# Fitting a minibinder to a RES domain-containing protein

The surface this binder covers is a patchwork of loops, helices and strands, where exposed phenylalanine, leucine and histidine side chains lie among charged neighbours. It belongs to a RES domain-containing protein from Hyphomicrobiales. All structures and binding outcomes here come from computation, not measurement.

Target sequence: MLLWRLSGVQHAKAFDGGYGLLFDGRWNTVGRPVTYCSTSPALCVLEKLVHIEDPTLMPALMMVRYDVPDDLGVETLGLNDLPADWRRQEVWTQQRGDQWHASLATPLLRVPSAIVPLDQSPDVNILINHAHKDAARVCVVSVEPFVLDPRLF

Starting binder, 92 residues: QPPVDEAAVLRALEGSDDPEGARAFEALLDRSREELAAVFRRLGGSFGYSEKFDFDEVLEAAREKIGDPEERMRTLLRIARREFRRAKELRR

Predicted structure:
């Protein structure tokens, strides 16, 4: 399957989970090498847009495409696995993601997007556990310049 | 260089308009990227640096595109406050 990541130019070629080593995310506390991807490039755009306060200050962006072997293990969290207000419970989602990361049960975790929180949606986020040996089987297919359409602002 | 007054930075991020907070935030922006990131991490955890938002990228863009130092500082503080508030809303 294909996964997508929208990144600033300086970090686009890195595939080491470096943000998770240095910083918390919704599904990780600091010290966990993890990469956040989306199943669709449109969701990548939406996930970036909620953080753009001033479009004149937007960095140059790269769309990263990953090829993921279909036999890689995936743990899936659906909406019914989450508290009803999970989007406002970052401590809970961080603890749940840390449990998955520490377990080494699967290289991938499939989670709902906080932006498109719909049951059975094809638009979901996938985390890659760089501490799992099978993370090395994920391949970078392309890293290409990506310009957001100015009508989005 | 004197140490960054992190308590004053925190007050500025929380929305205080006191000039000491604004000066402390501006002083922080002049530090190395590593030091800026470490202060932000101590003040907010998931604030300012993630796969979806990287304050270093915004800071670089502001330095290239906003020539007036006072306007640049106000803009960066406004953006930092927005992300700080969002991070607090995600925690209960």
């Amino acid at each position: 399957m294909l996964l997508w990541r929208l990144s600033g130019v300086q970090h686009a070629k890195a595939f080491d989970g470096g943000y998770g080593l240095l910083f918390d995310g919704r599904w990780n506390t600091v010290g966990r090498p993890v990469t956040y991807c989306s199943t669709s490039p449109a969701l990548c755009v939406l996930e970036k847009l909620v953080h753009i306060e001033d479009p004149t200050l937007m960095p140059a962006l790269m769309m990263v495409r990953y090829d993921v072997p279909d036999d890689l293990g995936v743990e899936t969290l659906g909406l019914n696995d989450l508290p009803a207000d999970w989007r406002r419970q970052e401590v809970w989602t961080q603890q749940r993601g840390d449990q998955w990361h520490a377990s080494l049960a699967t290289p991938l975790l499939r989670v709902p997007s906080a932006i498109v929180p719909l049951d059975q949606s094809p638009d979901v986020n996938i985390l890659i556990n760089h501490a799992h040996k099978d993370a090395a089987r994920v391949c970078v297919v392309s890293v290409e310049p990506f310009v957001l359409d100015p009508r989005l602002f | 260089q004197p140490p960054v007054d992190e308590a004053a930075v925190l007050r500025a991020l929380e929305g205080s308009d006191d000039p000491e907070g604004a000066r402390a935030f501006e002083a922080l922006l002049d530090r190395s990227r590593e030091e800026l990131a470490a202060v932000f991490r101590r003040l907010g955890g998931s604030f300012g640096y993630s796969e979806k938002f990287d304050f270093d990228e915004v800071l670089e863009a502001a330095r290239e595109k906003i020539g007036d130092p006072e306007e640049r500082m106000r803009t960066l503080l406004r953006i930092a406050r927005r992300e700080f508030r969002r991070a607090k809303e995600l925690r209960r």

Each variant is made from, and compared with, the working design, meaning the best so far. Residues belong to the binder unless marked as the target's.

## Arg82 to Tyr, Leu90 to Asn

Q: What happens when helix 5 takes an aromatic ring at 82 and an amide at 90?

A: Computed binding goes up, and both mutations are kept. Tyr82 preserves arginine's hydrogen bond to the target's Val50 backbone and its contact with target Glu53, while adding packing against target His51. Asn90 adds hydrogen bonds to target Arg26 and the target's Gln89 backbone, so it may suit this polar patch better than leucine. Either mutation could be responsible.

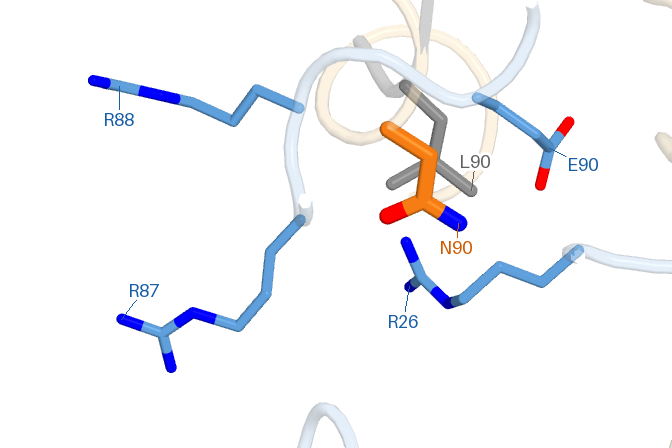
Leu90 to Asn, with the old side chain gray, the new one orange, and target Arg26, Arg87, Arg88 and Glu90 blue. Each close-up shows one of several predicted models, with close polar atoms joined by dashes; only those that persist from model to model count as bonds in the text.

## Phe53 to Leu, Glu57 to Leu, Arg91 to Glu

Q: How do leucines at loop position 53 and helix position 57 fare alongside a charge reversal at 91?

A: They rank far lower, with no reliable placement of the binder. In the working design, Phe53 rests against target His51, Glu57 touches target Pro59, and Arg91 pairs with target Glu90. Turning that pair into a repulsion may contribute.

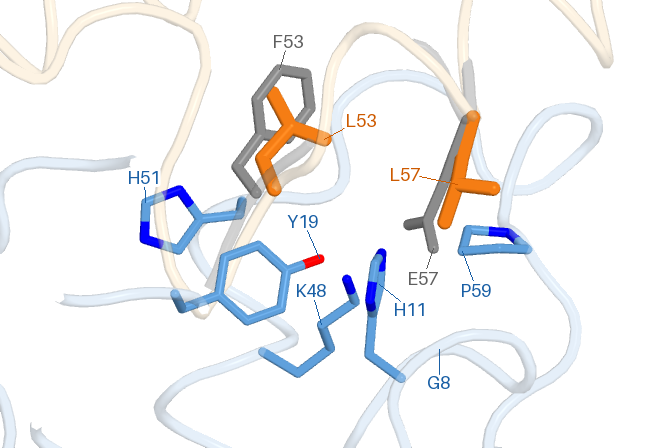
Glu57 to Leu and Phe53 to Leu, laid onto the earlier pose near target Tyr19, His51 and Pro59.

## Phe53 to His, Tyr82 to Arg

Q: What about a more polar ring at 53, with arginine back at 82?

A: Computed binding goes down sharply. His53 still meets target His51 and gains a backbone hydrogen bond to target Tyr19. Arg82 keeps target Glu53 but loses the target's Val50 and His51, the more visible cost.

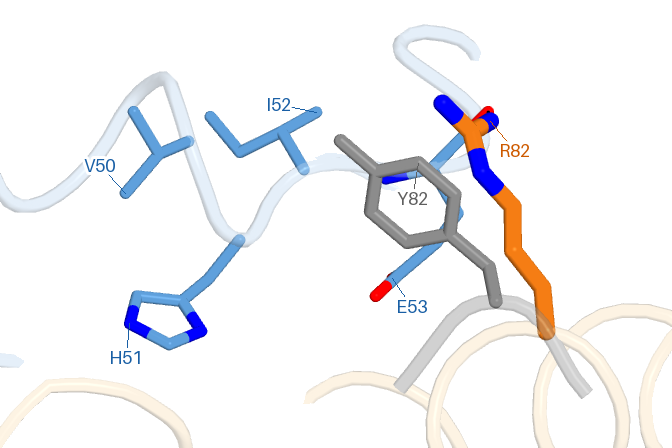
Tyr82 to Arg beside target Val50, His51 and Glu53.

## Arg41 to Pro, Arg78 to Leu

Q: What follows if arginines in helices 3 and 5 become proline and leucine?

A: The pair is predicted to be strongly deleterious, and the binder's position becomes uncertain. Leucine cannot replace Arg78's salt bridges to target Glu53 and Asp54. Arg41 only grazes target Val30, but proline may disturb its helix.

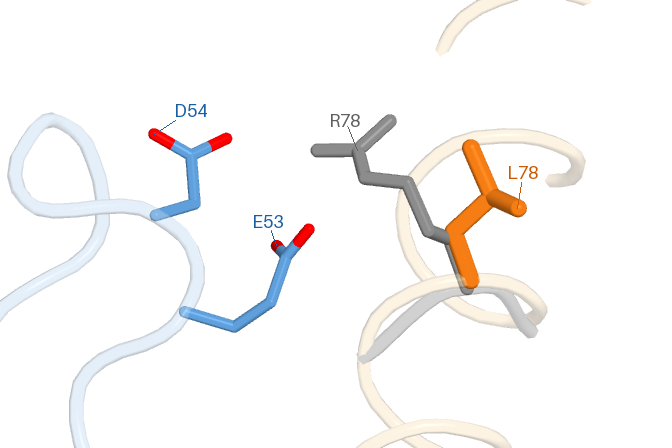
Arg78 to Leu, laid onto the earlier pose by target Glu53 and Asp54.

## Lys65 to Arg, Asn90 to Leu, Arg91 to Tyr

Q: How does arginine in helix 4 combine with a less polar end to helix 5?

A: The variant is far inferior by the score, and the binder shifts. Arg65 adds a hydrogen bond to the target's Met58 backbone, and Tyr91 finds target Arg87. These apparently do not repay losses that include Asn90's bond to target Arg26 and Arg91's salt bridge to target Glu90.

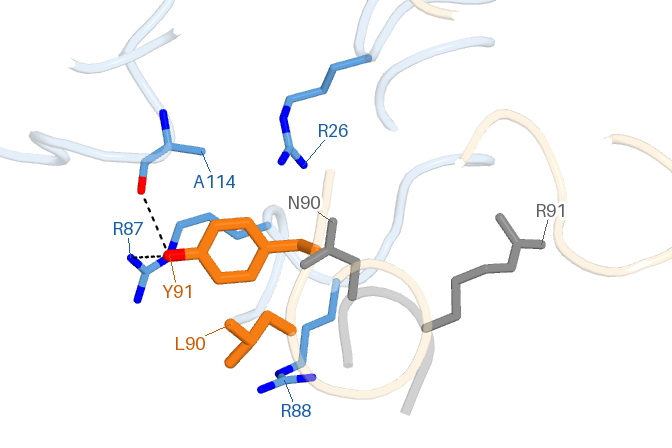
Arg91 to Tyr and Asn90 to Leu near target Arg26, Arg87, Arg88 and Ala114, with the old binder laid onto the new pose.

## Arg78 to Asn, Arg92 to Asp

Q: What if position 78 becomes a short amide and the terminal residue an acid?

A: Computed binding drops steeply, and the pose moves. Asn78 has no lasting hold on target Glu53 or Asp54, probably for lack of reach and charge. Asp92 keeps the backbone bond to target Arg88 and removes a nearby like charge, which makes position 78 the likelier cause.

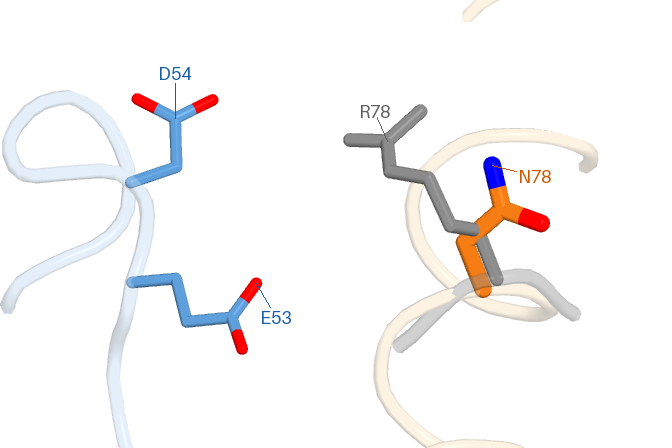
Arg78 to Asn with target Glu53 and Asp54.

## Ser46 to Ala, Lys65 to Arg, Glu89 to Gly

Q: What comes of removing a loop hydroxyl while placing arginine in helix 4 and glycine in helix 5?

A: This variant ranks much lower and has no dependable pose. Alanine cannot make Ser46's hydrogen bond to target Glu90. Glu89 hardly meets the target, though glycine may loosen its helix. The effect of replacing Lys65, which contacts target Thr56 and Leu57, cannot be separated out.

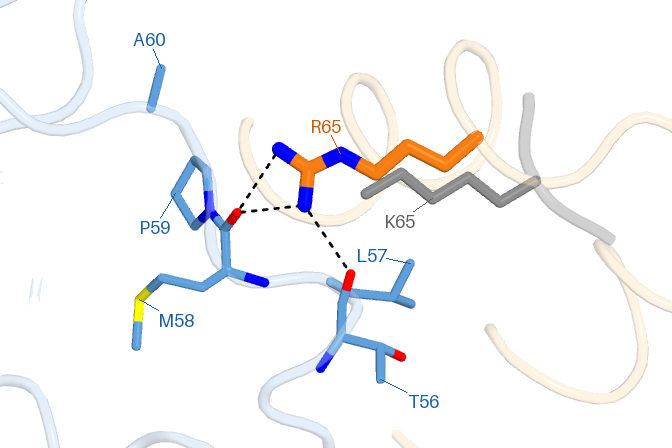
Lys65 to Arg near target Thr56, Leu57 and Met58.

## Ile66 to Met, Arg92 to Glu

Q: How does a flexible methionine at loop position 66 fare with glutamate at the terminus?

A: The combination is predicted to be highly deleterious. Met66 loses isoleucine's packing against target Leu57, while Glu92 retains the backbone bond to target Arg88. A branched side chain may fit better at 66, though the contacts hardly explain so large a fall.

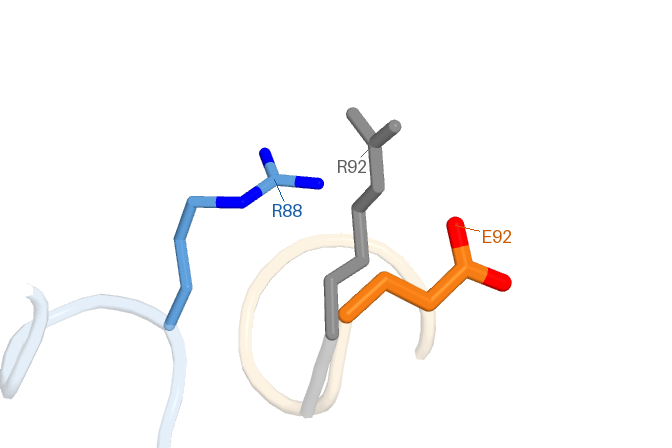
Arg92 to Glu beside target Arg88.

## Arg41 to Ala, Arg78 to Lys

Q: What happens with alanine at 41 and a different positive side chain at 78?

A: Computed binding falls a long way. Ala41 gives up only a glancing contact, but Lys78 merely brushes target Glu53, and the salt bridges there disappear. Charge alone seems insufficient, perhaps because arginine's broad guanidinium group can span neighbouring acids.

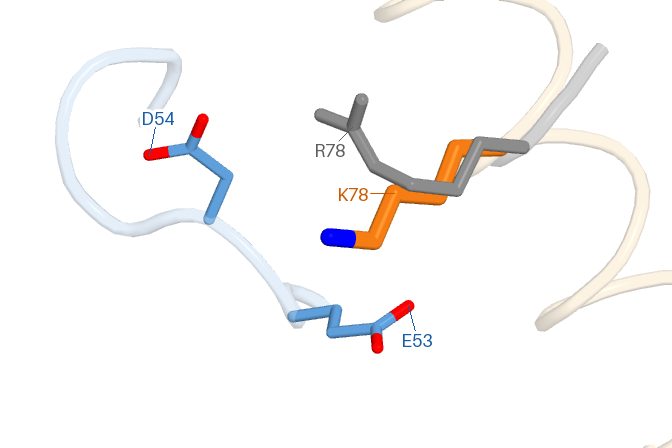
Arg78 to Lys with target Glu53 and Asp54.

## Tyr82 to Arg, Glu83 to Ala, Asn90 to Leu

Q: What if helix 5 regains its starting residues at 82 and 90 and takes alanine at 83?

A: The result is much inferior by the score. Arg82 forms a salt bridge with target Glu53, but Arg78 loses its own, suggesting competition for that acid. Positions 82 and 83 both release target His51, and Leu90 lacks the bond to target Arg26.

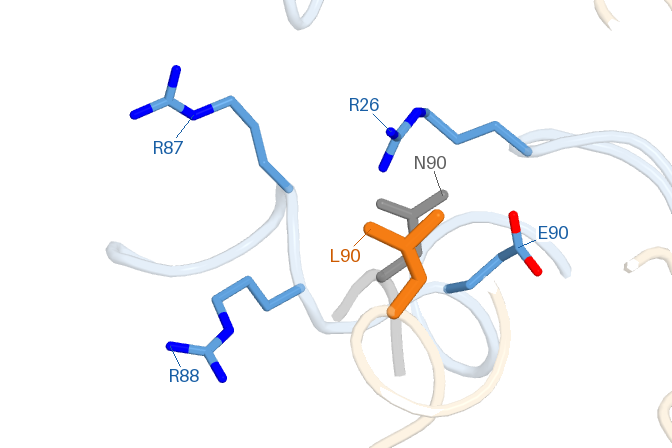
Asn90 to Leu among target Arg26, Arg87, Arg88 and Glu90.

## Glu83 to Ala, Asn90 to Asp

Q: And if alanine at 83 comes with an acid at 90?

A: The variant ranks far lower, with a shifted pose. Asp90 gains a salt bridge to target Arg26 but also sits near target Glu90, where repulsion may offset it. Ala83 loses glutamate's hydrogen bond and packing with target His51.

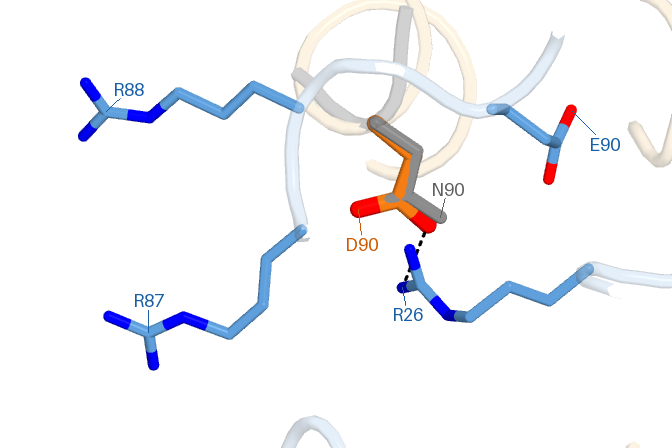
Asn90 to Asp among target Arg26, Arg87, Arg88 and Glu90.

## Val58 to Ile, Ala61 to Glu

Q: What do larger side chains at 58 and 61 do in helix 4?

A: They are predicted to be beneficial, and both enter the working design. Where alanine touches only target Leu57, Glu61 lies along target Leu57, Met58 and Pro59, a reminder that charged residues also have carbons to pack with. Ile58 engages target Leu57 less than valine does, so position 61 is the likelier, though unproven, contributor.

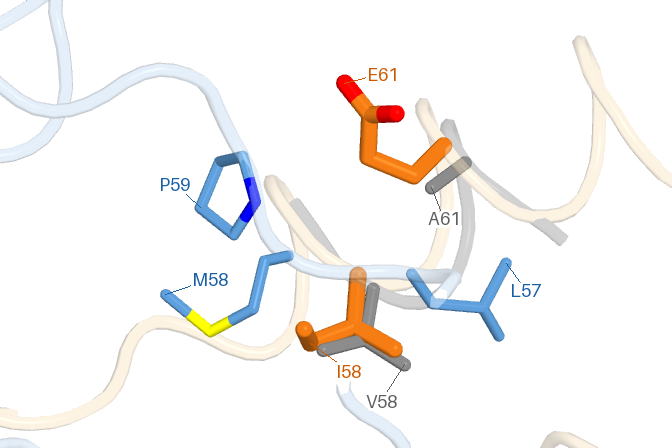
Ala61 to Glu and Val58 to Ile by target Leu57, Met58 and Pro59.

## Arg41 to Lys, Glu61 to Met, Arg91 to Glu

Q: How do lysine at 41, a nonpolar chain at 61 and an acid at 91 work together?

A: Computed binding goes down markedly. Arg41 by now packs against target Asp24, which lysine only skims. Met61 loses target Pro59, and Glu91 cannot pair with target Glu90. Elsewhere, Glu51 loses its salt bridge to target Arg5, so the cost may be widely spread.

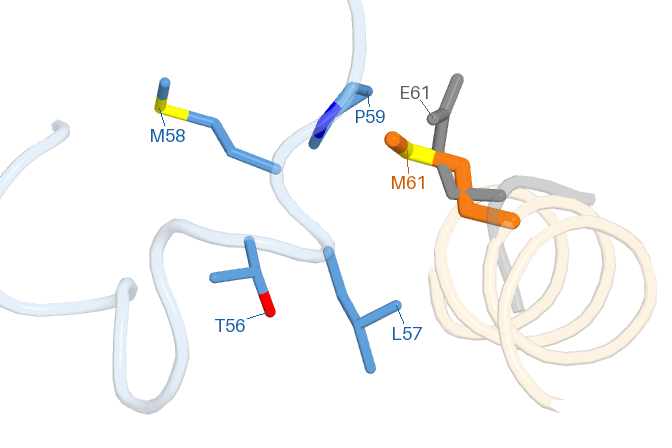
Glu61 to Met near target Leu57, Met58 and Pro59.

## Lys52 to Asp, Tyr82 to Arg, Glu83 to Gln

Q: What does a charge reversal at loop position 52 bring, together with arginine at 82 and an amide at 83?

A: The variant ranks lower. Asp52 puts a negative charge beside target Glu47 and loses the backbone bond to target Lys48. Arg82 pairs with target Glu53 but leaves target His51, which Gln83 scarcely contacts. Both repulsion and lost packing could matter.

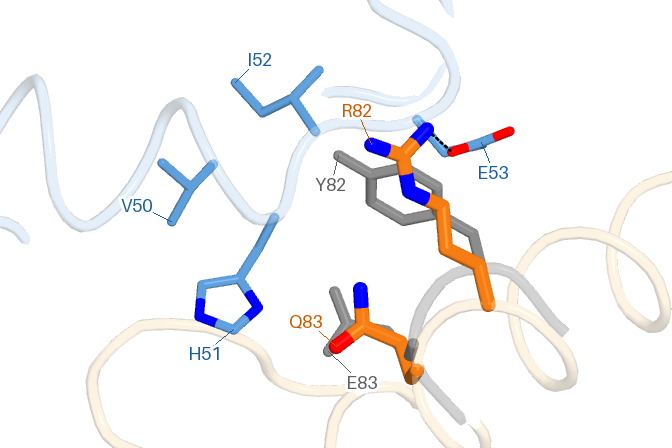
Tyr82 to Arg and Glu83 to Gln beside target Val50, His51 and Glu53.

## Leu36 to Arg, Lys52 to Tyr, Ile58 to Val

Q: What about arginine in helix 3, a ring at 52 and valine back at 58?

A: This variant is superior by the score and becomes the working design. Tyr52 keeps lysine's contacts with target Glu47, Lys48 and His51 and also reaches target Tyr36, a plausible gain in aromatic packing. Val58 settles against target Leu57 again, while position 36 makes no stable contact before or after. Arg86 lets go of target His51. No single mutation can claim the improvement.

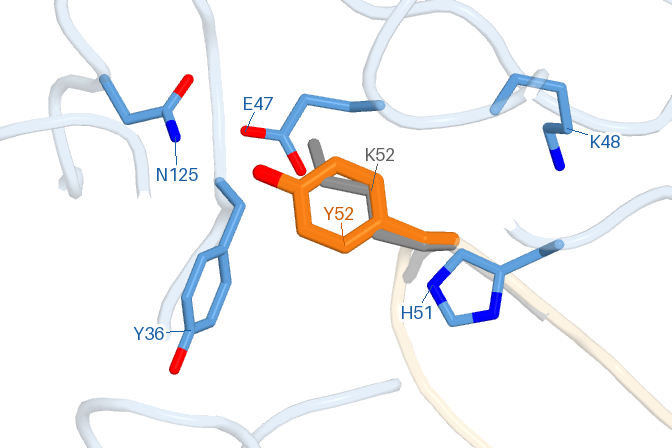
Lys52 to Tyr among target Tyr36, Glu47, Lys48 and His51.

## Ser46 to Tyr, Tyr52 to Lys

Q: What if the loop carries tyrosine at 46 and returns to lysine at 52?

A: The change is predicted to be severely deleterious. The binder moves, and neither position keeps a steady contact. Ser46 sits against target Asp24 and Gly25 while bonding to target Glu90, so a bulky ring there may push the loop away.

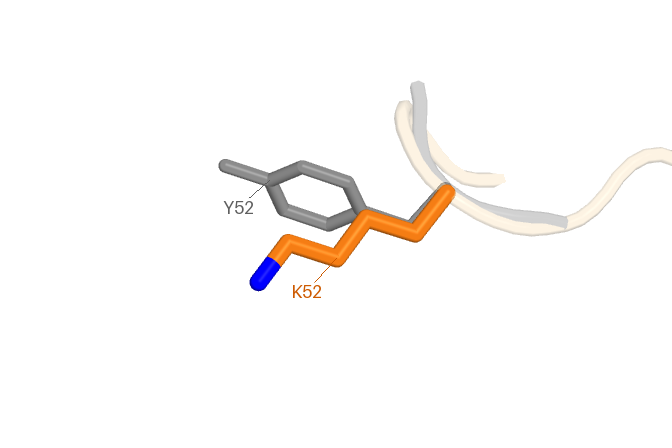
Tyr52 to Lys, with the old binder laid onto the new pose.

## Glu51 to Val, Asn90 to Tyr

Q: How do valine at loop position 51 and a ring at 90 fare?

A: Computed binding goes far down. Val51 still touches target Tyr36 but loses glutamate's hydrogen bond to that residue's backbone and its salt bridge to target Arg5. Tyr90 loses the backbone bonds to target Gln89 and Glu90, possibly through its bulk.

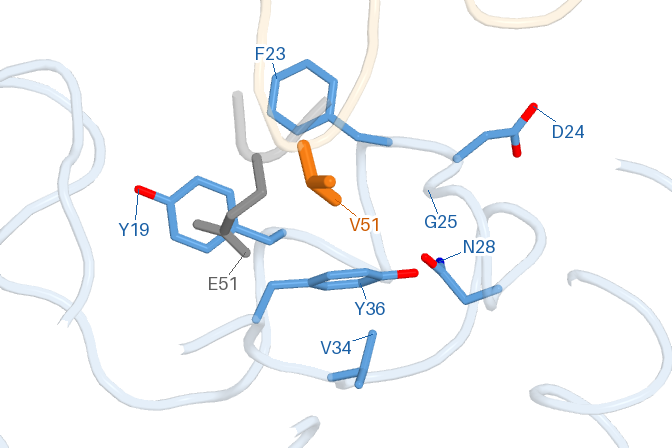
Glu51 to Val near target Tyr19, Asp24, Gly25 and Tyr36.

## What this target wants from a binder

The best design is the variant made by Leu36 to Arg, Lys52 to Tyr and Ile58 to Val, which also inherits Glu61, Tyr82 and Asn90. It ranks far higher than the start, and its interface is confidently predicted.

Final sequence: QPPVDEAAVLRALEGSDDPEGARAFEALLDRSREERAAVFRRLGGSFGYSEYFDFDEVLEEAREKIGDPEERMRTLLRIARYEFRRAKENRR

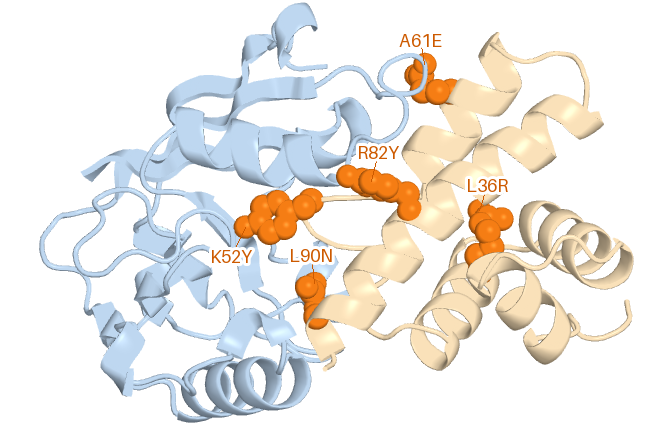
The final complex, with the target pale blue, the binder pale orange, and side chains that differ from the start as orange spheres.

Because the mutations come in groups, preferences at single positions are inferences. In helix 5, the predictions favor arginine at 78 for target Glu53 and Asp54, with tyrosine at 82 and glutamate at 83 around target His51. Near target Glu90, they favor a small neutral amide at 90 and a positive side chain at 91.

In the loop, they favor a small hydroxyl at 46, an acid at 51 facing target Arg5, and aromatic rings at 52 and 53 against target His51. Around target Leu57, the preferred cover includes branched Val58 and Ile66 and the longer Glu61 and Lys65.

The predictions argue against acids beside target Glu47 or Glu90, bulky rings at 46 or 90, shorter side chains at 78, and probably proline or glycine within the helices.